# Designing a minibinder against a bacterial four helix bundle protein

The surface this binder covers on its target, a bacterial four helix bundle protein, is mostly helical. Hydrophobic side chains from the beginning, middle and end of the target chain meet there, bordered by charged and polar groups, a connecting loop and the C-terminal tail.

Target sequence: MSDSIIGKKSFEFAIEIVNFYKKFSPEKKEFILSKQVLRSGTSVGANVREALNAQSRMDFIHKLSISQKECDETIYWLELLFATDYISKEEFDNLKNPAVEILKMIRSIIITTKNKNS

Starting binder, 71 residues: DLFDDLDDPQSVNILRQALEFSAKWFDEEAYKSILKLIKDNAKDPKIKKKQIKVLKKFWKKVKKEREEEEQ

Predicted starting complex, target first:
């Protein structure tokens, strides 16, 4: 269960987010938007991990729904940093592409678990 | 959204991984729902066939494993 592909990918993404924050925040002297990225980006994997330990089907879906929201939010902050020229296209793509991949996986898991009128 | 991604070649691997992650909670109703979703919305016949094959193989595996656990 801890060896799931989404679990691995979301933890690797959390590592990349932490490394981004550690480099970006002091170099740009930007501490507000980058903190938002840090919080939401690391919460993605934290909530995937909680879904692995879910006690019910409803709890499983709920934790993944939170992870989905955090992943969407992370993409928003990255888009904002790109739109305001804080990060280059390359830096943006390097973080957004894995975030989008993870988001697609989370959405697919939620759909495969939701099998009734929701 | 899954509907927008059904014809992407990588969607087959995404489906496989989603099924495996949700295996504990997966049941016949989920199987029927996902099968219908694929049949109704996937447009590329080659990708559609692969998705249905992945889903059916997964469901067969889950049923077999649950039968073995009951023994």
């Amino acid at each position: 269960m801890s060896d799931s592909i989404i679990g691995k990918k979301s933890f690797e993404f959390a590592i990349e987010i932490v490394n981004f924050y550690k480099k970006f925040s002091p170099e740009k002297k930007e501490f507000i938007l980058s903190k938002q990225v840090l919080r939401s980006g690391t919460s993605v994997g934290a909530n995937v991990r909680e879904a692995l330990n879910a006690q019910s089907r409803m709890d499983f879906i709920h934790k993944l729904s939170i992870s989905q929201k955090e992943c969407d939010e992370t993409i928003y902050w990255l888009e904002l940093l790109f739109a305001t020229d804080y990060i280059s296209k390359e830096e943006f793509d390097n973080l957004k592409n894995p975030a989008v991949e993870i988001l697609k996986m989370i959405r697919s898991i939620i759909i495969t678990t939701k099998n009734k009128n929701s | 959204d899954l509907f927008d991604d059904l014809d992407d070649p990588q969607s087959v691997n995404i489906l496989r991984q989603a099924l495996e992650f949700s295996a504990k909670w997966f049941d016949e109703e989920a199987y029927k729902s996902i099968l219908k979703l694929i049949k109704d919305n996937a447009k590329d016949p080659k990708i559609k066939k692969k998705q249905i094959k992945v889903l059916k193989k997964f469901w067969k595996k889950v049923k077999k494993e649950r039968e073995e656990e009951e023994q």

Binder helix 1 lies across this surface, setting F21 among the target's I6, V48, L52, F60, L64 and I109, with binder W25 nearby. Helix 2 runs past the end of the target's last helix. All structures and binding outcomes here are computed predictions, not measurements. Each round alters the reference, the best design so far, and every change names a binder residue.

Round 1. D27P replaces a loop aspartate that forms a salt bridge with target R57 and a hydrogen bond with target N115. Predicted binding is reduced, and the starting design remains the reference. The variant cannot be placed reliably on the target. Proline can make neither side-chain interaction, and its rigid ring may also distort the turn between helices.

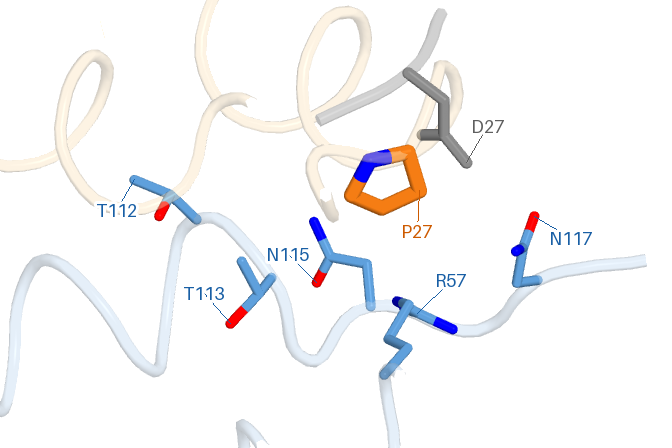
D27P near target R57 and N115, with the old side chain gray, the new one orange and target residues blue. Throughout, dashed lines are the polar contacts of just the one model drawn; the text goes by what most predictions agree on, which may be fewer bonds.

Round 2. D5N + I34T alters a loop aspartate paired with target K104 and a helix 2 isoleucine resting on target I111 and T112. The pair is predicted to be tolerated but is not kept. N5 has no lasting contact, T34 only grazes T112, and binder S22 and D27 lose hydrogen bonds, suggesting that these interactions are dispensable here.

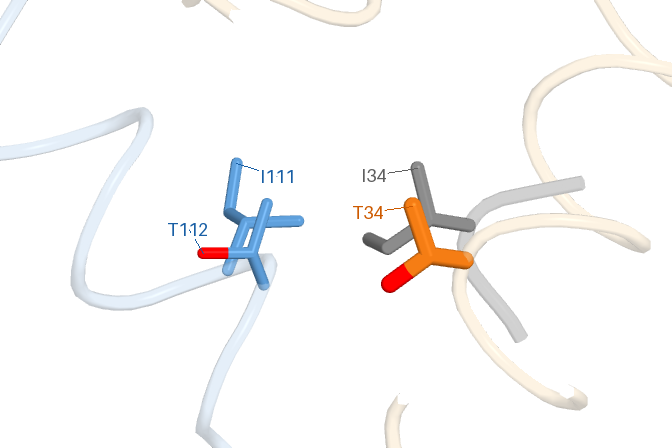
I34T beside target I111 and T112.

Round 3. In D1Q + Q17H, the original aspartate brushes target R107 and I111, while the helix 1 glutamine lies against target I5. Predicted binding is essentially unchanged, and the reference stands. H17 reaches target M105 as well as I5 and Q1 has no regular partner, while losses at binder D27 and I34 may offset the added contact.

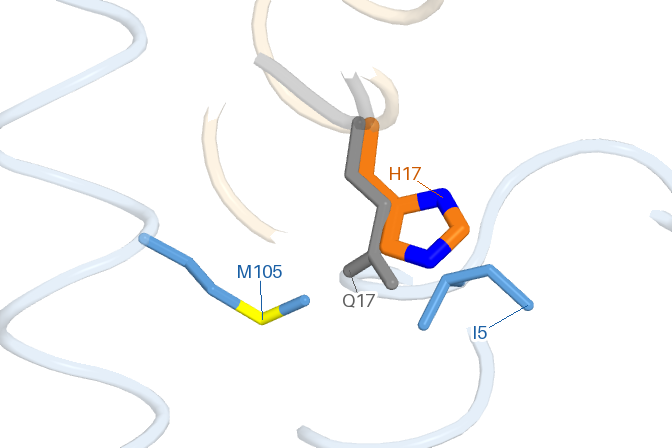
Q17H with target I5 and M105.

Round 4. L6M exchanges a loop leucine that has no consistent contact with the target. The predicted effect is neutral, so leucine stays. Methionine finds no partner either, which probably explains why the swap matters so little.

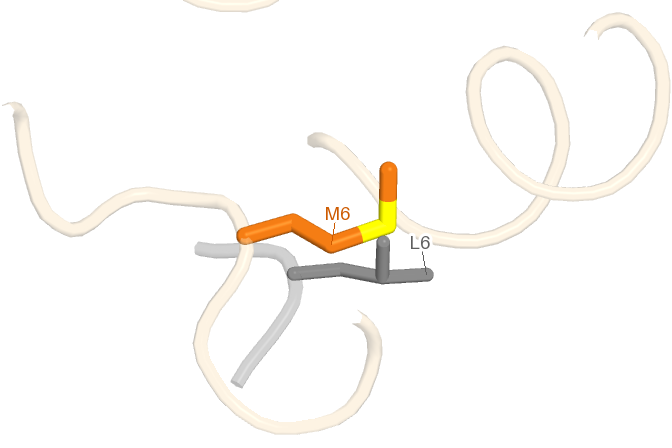
L6M, with no target residue close enough to draw.

Round 5. Q17Y + A30K + L37I + E65A spans all three helices. Q17 touches target I5, A30 meets target N115, L37 skims target I111, and E65 has no stable contact. There is no clear predicted gain or loss, and the set is dropped. Y17 adds target M105, and K30 touches target T112 and hydrogen-bonds to the backbone of I111 and K114. Binder D27 and I34 lose contacts, so the interface may simply trade interactions.

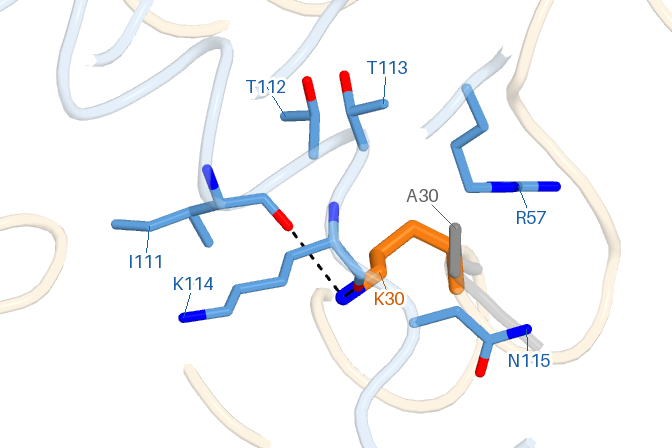
A30K among target I111, T112, K114 and N115.

Round 6. W25R + F26Q replaces neighboring aromatics. W25, ending helix 1, lies against target A54, S56, R57 and F60, with a backbone hydrogen bond to R57; loop residue F26 covers target T112. The result is a predicted loss, and both rings stay. No dependable bound arrangement emerges. Flexible polar side chains probably cannot replace the broad ring surfaces, although either change could be responsible.

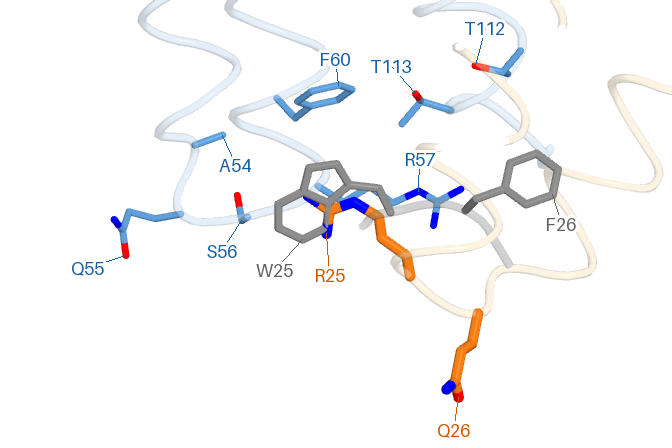
W25R + F26Q laid onto the earlier design's pose, near target A54, R57, F60 and T112.

Round 7. Q17H + A30N revisits the glutamine on target I5 and the helix 2 alanine on target N115. The predicted gain is large, and this design becomes the reference. H17 still touches I5. N30 hydrogen-bonds to target R57 and N115 and to the backbone of T112 and K114, while nestling against T112 and T113. Binder S22, W25 and E29 also gain contacts, though D27 loses its hydrogen bond. A short amide that both donates and accepts hydrogen bonds plausibly suits the exposed backbone at this helix end, but the round does not separate the two changes.

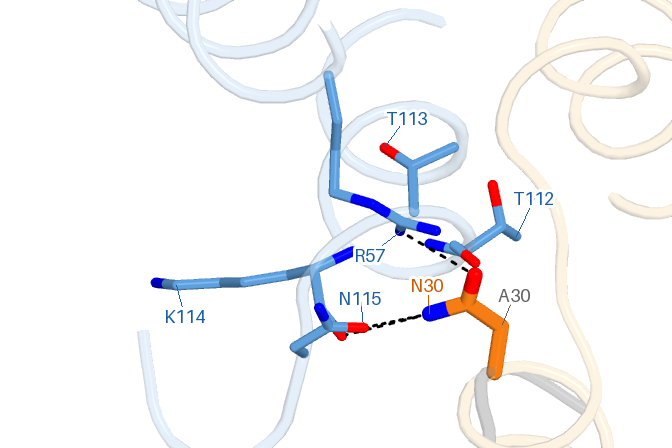
A30N with target R57, T112, T113, K114 and N115.

Round 8. H17Q + N30K + L37I + E65A changes the histidine on target I5, the hydrogen-bonding asparagine, and two residues without persistent contacts. The predicted effect is strongly negative, and the reference holds. Q17 keeps I5, and I37 and A65 remain unengaged. K30 bonds to the backbone of target I111 and K114 but misses R57 and N115. The likely cost is that lysine, long and only a donor, cannot reproduce the asparagine's network, though the other changes may contribute.

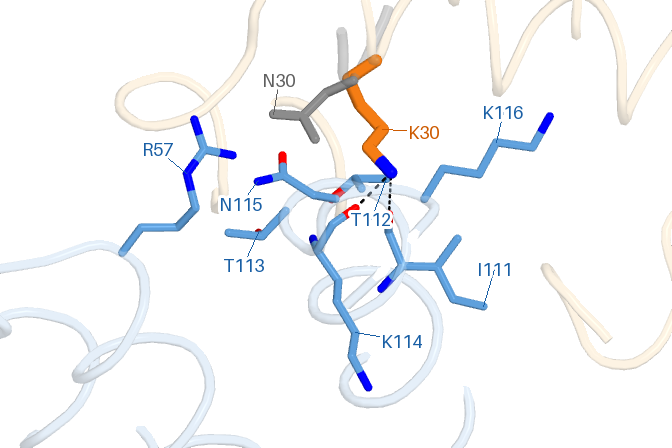
N30K with target R57, I111, T112, K114 and N115.

Round 9. L2E puts a charge on an N-terminal loop position that lacks a settled contact in this reference. It is predicted to be tolerated and is not adopted. E2 leans on target I111, while binder N30 loses its bond to target N115, perhaps an even exchange.

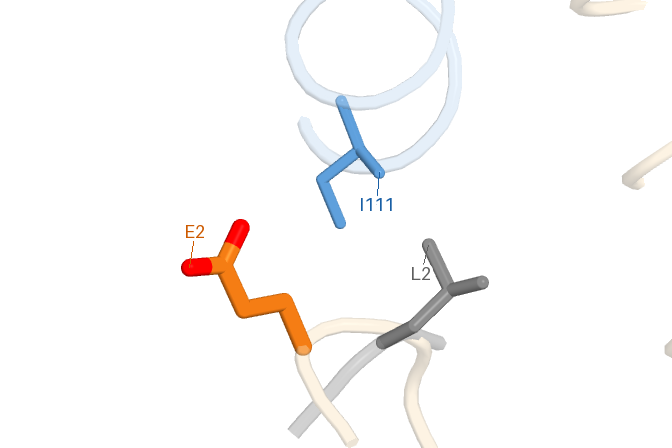
L2E next to target I111.

Round 10. H17D makes the helix 1 residue on target I5 acidic. Predicted binding stays about level, and histidine is retained. Aspartate touches I5 just as glutamine, tyrosine and histidine do, so this contact seems to ask little of side-chain chemistry.

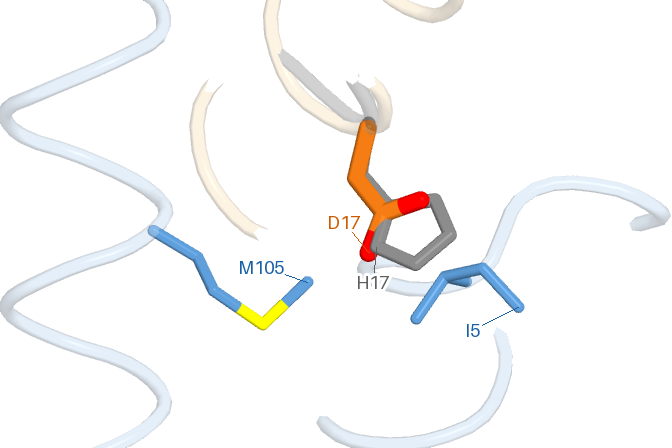
H17D beside target I5 and M105.

Round 11. S22G removes a helix 1 side chain that contacts target F60 and T113 and hydrogen-bonds to T112. The change is predicted to be advantageous and enters the reference. Glycine only brushes F60 and T113, and binder N30 loses its bond to target N115, so the contacts do not explain the result. One possibility is that serine crowds a closely fitting spot.

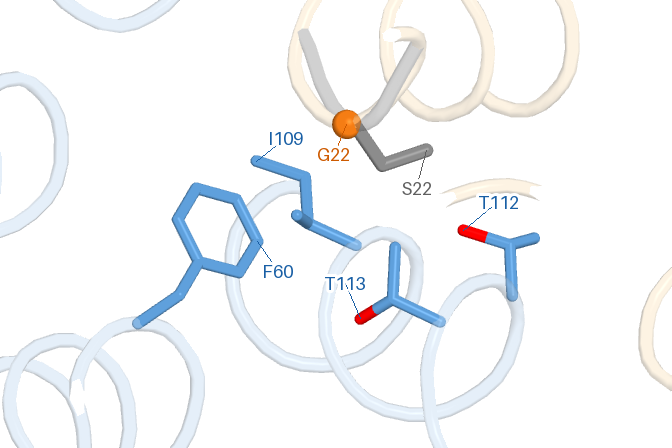
S22G facing target F60, I109, T112 and T113.

Round 12. L2E + L15V + K24I + E29S alters L2, now lying on target S108 and I111, and helix 2 residue E29, on target N115 and K116. In helix 1, L15 and K24 graze target T112 and A54, respectively. The predicted effect is neutral, and nothing is carried forward. E2 skims I111 and the other three disengage. New contacts, including a salt bridge from binder D1 to target K114, may compensate.

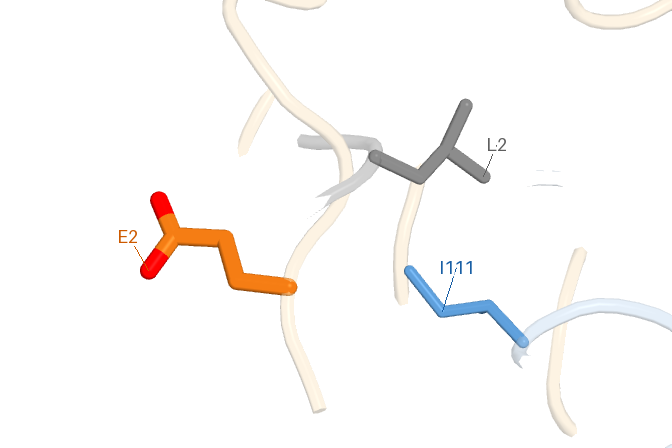
L2E near target I111, with the old binder laid onto the new pose.

Round 13. D1Q + I34T + L37I + A42T mostly concerns residues around target I111. D1 rests on it, I34 contacts both it and T112, and L37 grazes it; loop residue A42 has no regular partner. Predicted binding is improved, and all four join the reference. Q1 and T42 make no lasting contact, while T34 and I37 touch only lightly. Elsewhere, binder I14 gains target M105 and F21 gains target A51. Helix 1 may seat better, but no single change can be credited.

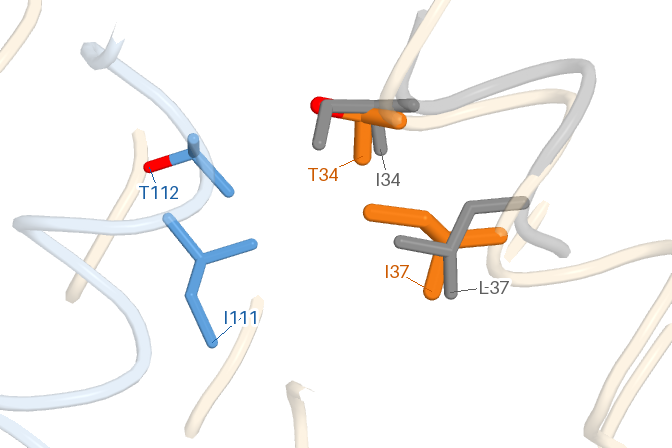
I34T + L37I with target I111 and T112.

Round 14. E20D shortens a helix 1 acid with no sustained target contact. Predicted binding is unchanged, as is the reference. D20 is equally unengaged. Binder F21 loses target A51, which suggests that this contact alone does not explain the previous round.

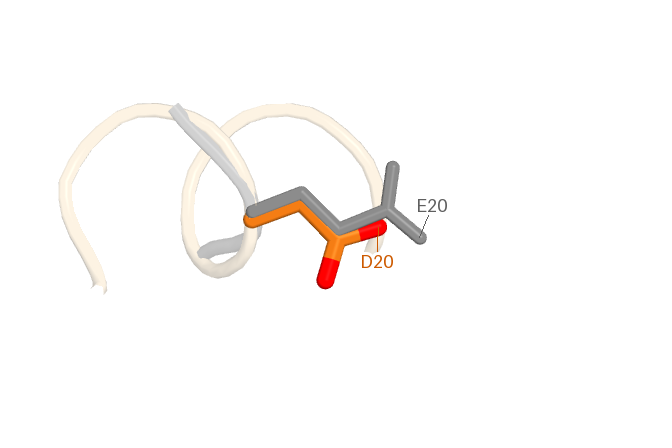
E20D, with no target residue near enough to show.

Round 15. F3P + K50E replaces a loop phenylalanine on target S108 and T112 and a helix 3 lysine without a target partner. The pair is predicted to be tolerated and is left behind. P3 just reaches target I111, and E50 stays unengaged. The phenylalanine's packing appears to be expendable.

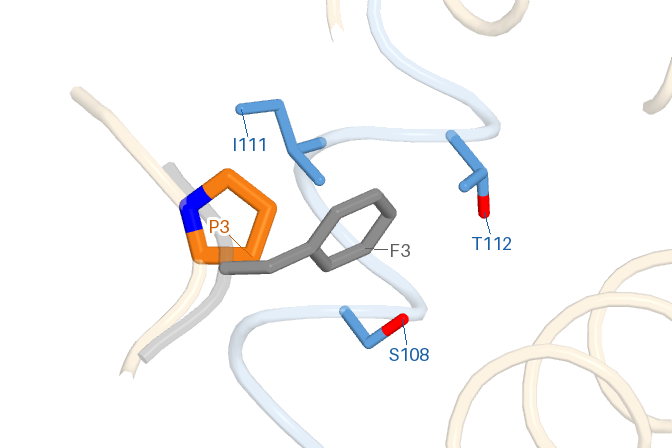
F3P near target S108, I111 and T112.

Round 16. Q10E + V62I changes a helix 1 glutamine that brushes target E101 and a helix 3 valine with no stable contact. Neither a predicted gain nor a loss follows, so the reference stays. Neither new residue engages the target, and E10 may be free enough to avoid the like charge of E101.

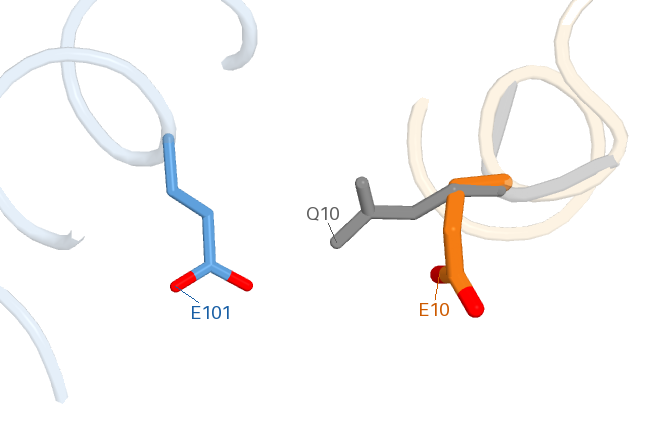
Q10E with target E101.

Round 17. F3Q + G22Y + W25I + N30W alters F3 on target S108 and T112, G22 near target F60 and T113, W25 along target A54 to R57 and F60, and N30, which links target R57 to the tail. The combination is predicted to be severely damaging and is discarded. With no trustworthy placement, new contacts cannot be read. Bulky rings at 22 and 30 may clash, and isoleucine offers less surface than tryptophan, but their effects cannot be separated.

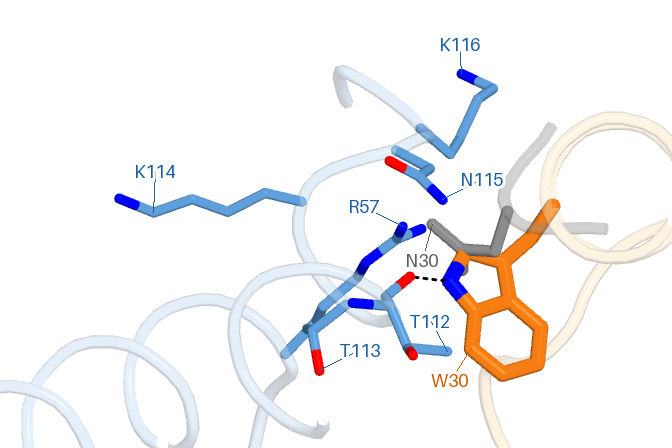
N30W among target R57, T112, T113, K114 and N115.

The best design overall comes from round 13 and carries D1Q + Q17H + S22G + A30N + I34T + L37I + A42T. Its predicted gain over the start is large, and its interface is modelled with confidence.

Final binder: QLFDDLDDPQSVNILRHALEFGAKWFDEENYKSTLKIIKDNTKDPKIKKKQIKVLKKFWKKVKKEREEEEQ

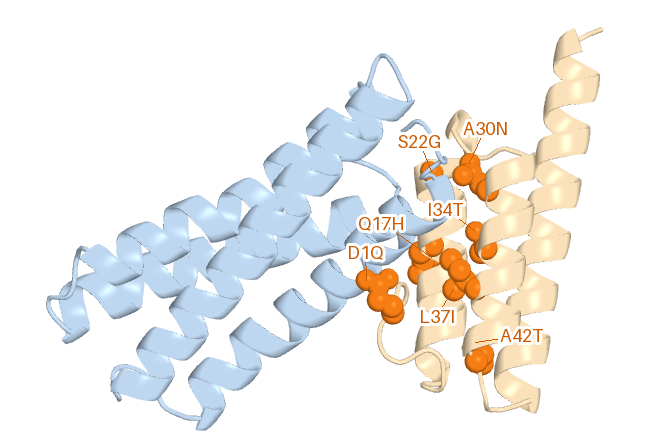
The final complex, with the target pale blue, the binder pale orange and side chains that differ from the start as orange spheres.

For this target, the predictions favor a hydrophobic helix face with a polar network at its end. Binder F21 fills the patch around target L52, F60 and I109, supported by binder I14, A18 and L19, although none of these is ever varied. The favored designs keep aromatics at 25 and 26, an aspartate at 27 facing target R57, and an asparagine at 30 where the target's last helix gives way to its tail. At 22, glycine is preferred to serine.

Position 17 accepts varied side chains, as do the tested positions in the N-terminal loop, and extra contacts there bring no evident predicted benefit. The predictions argue against proline at 27. Less directly, because these changes come in groups, they also argue against giving up the rings at 25 and 26, placing bulk at 22, or replacing N30 with lysine or tryptophan.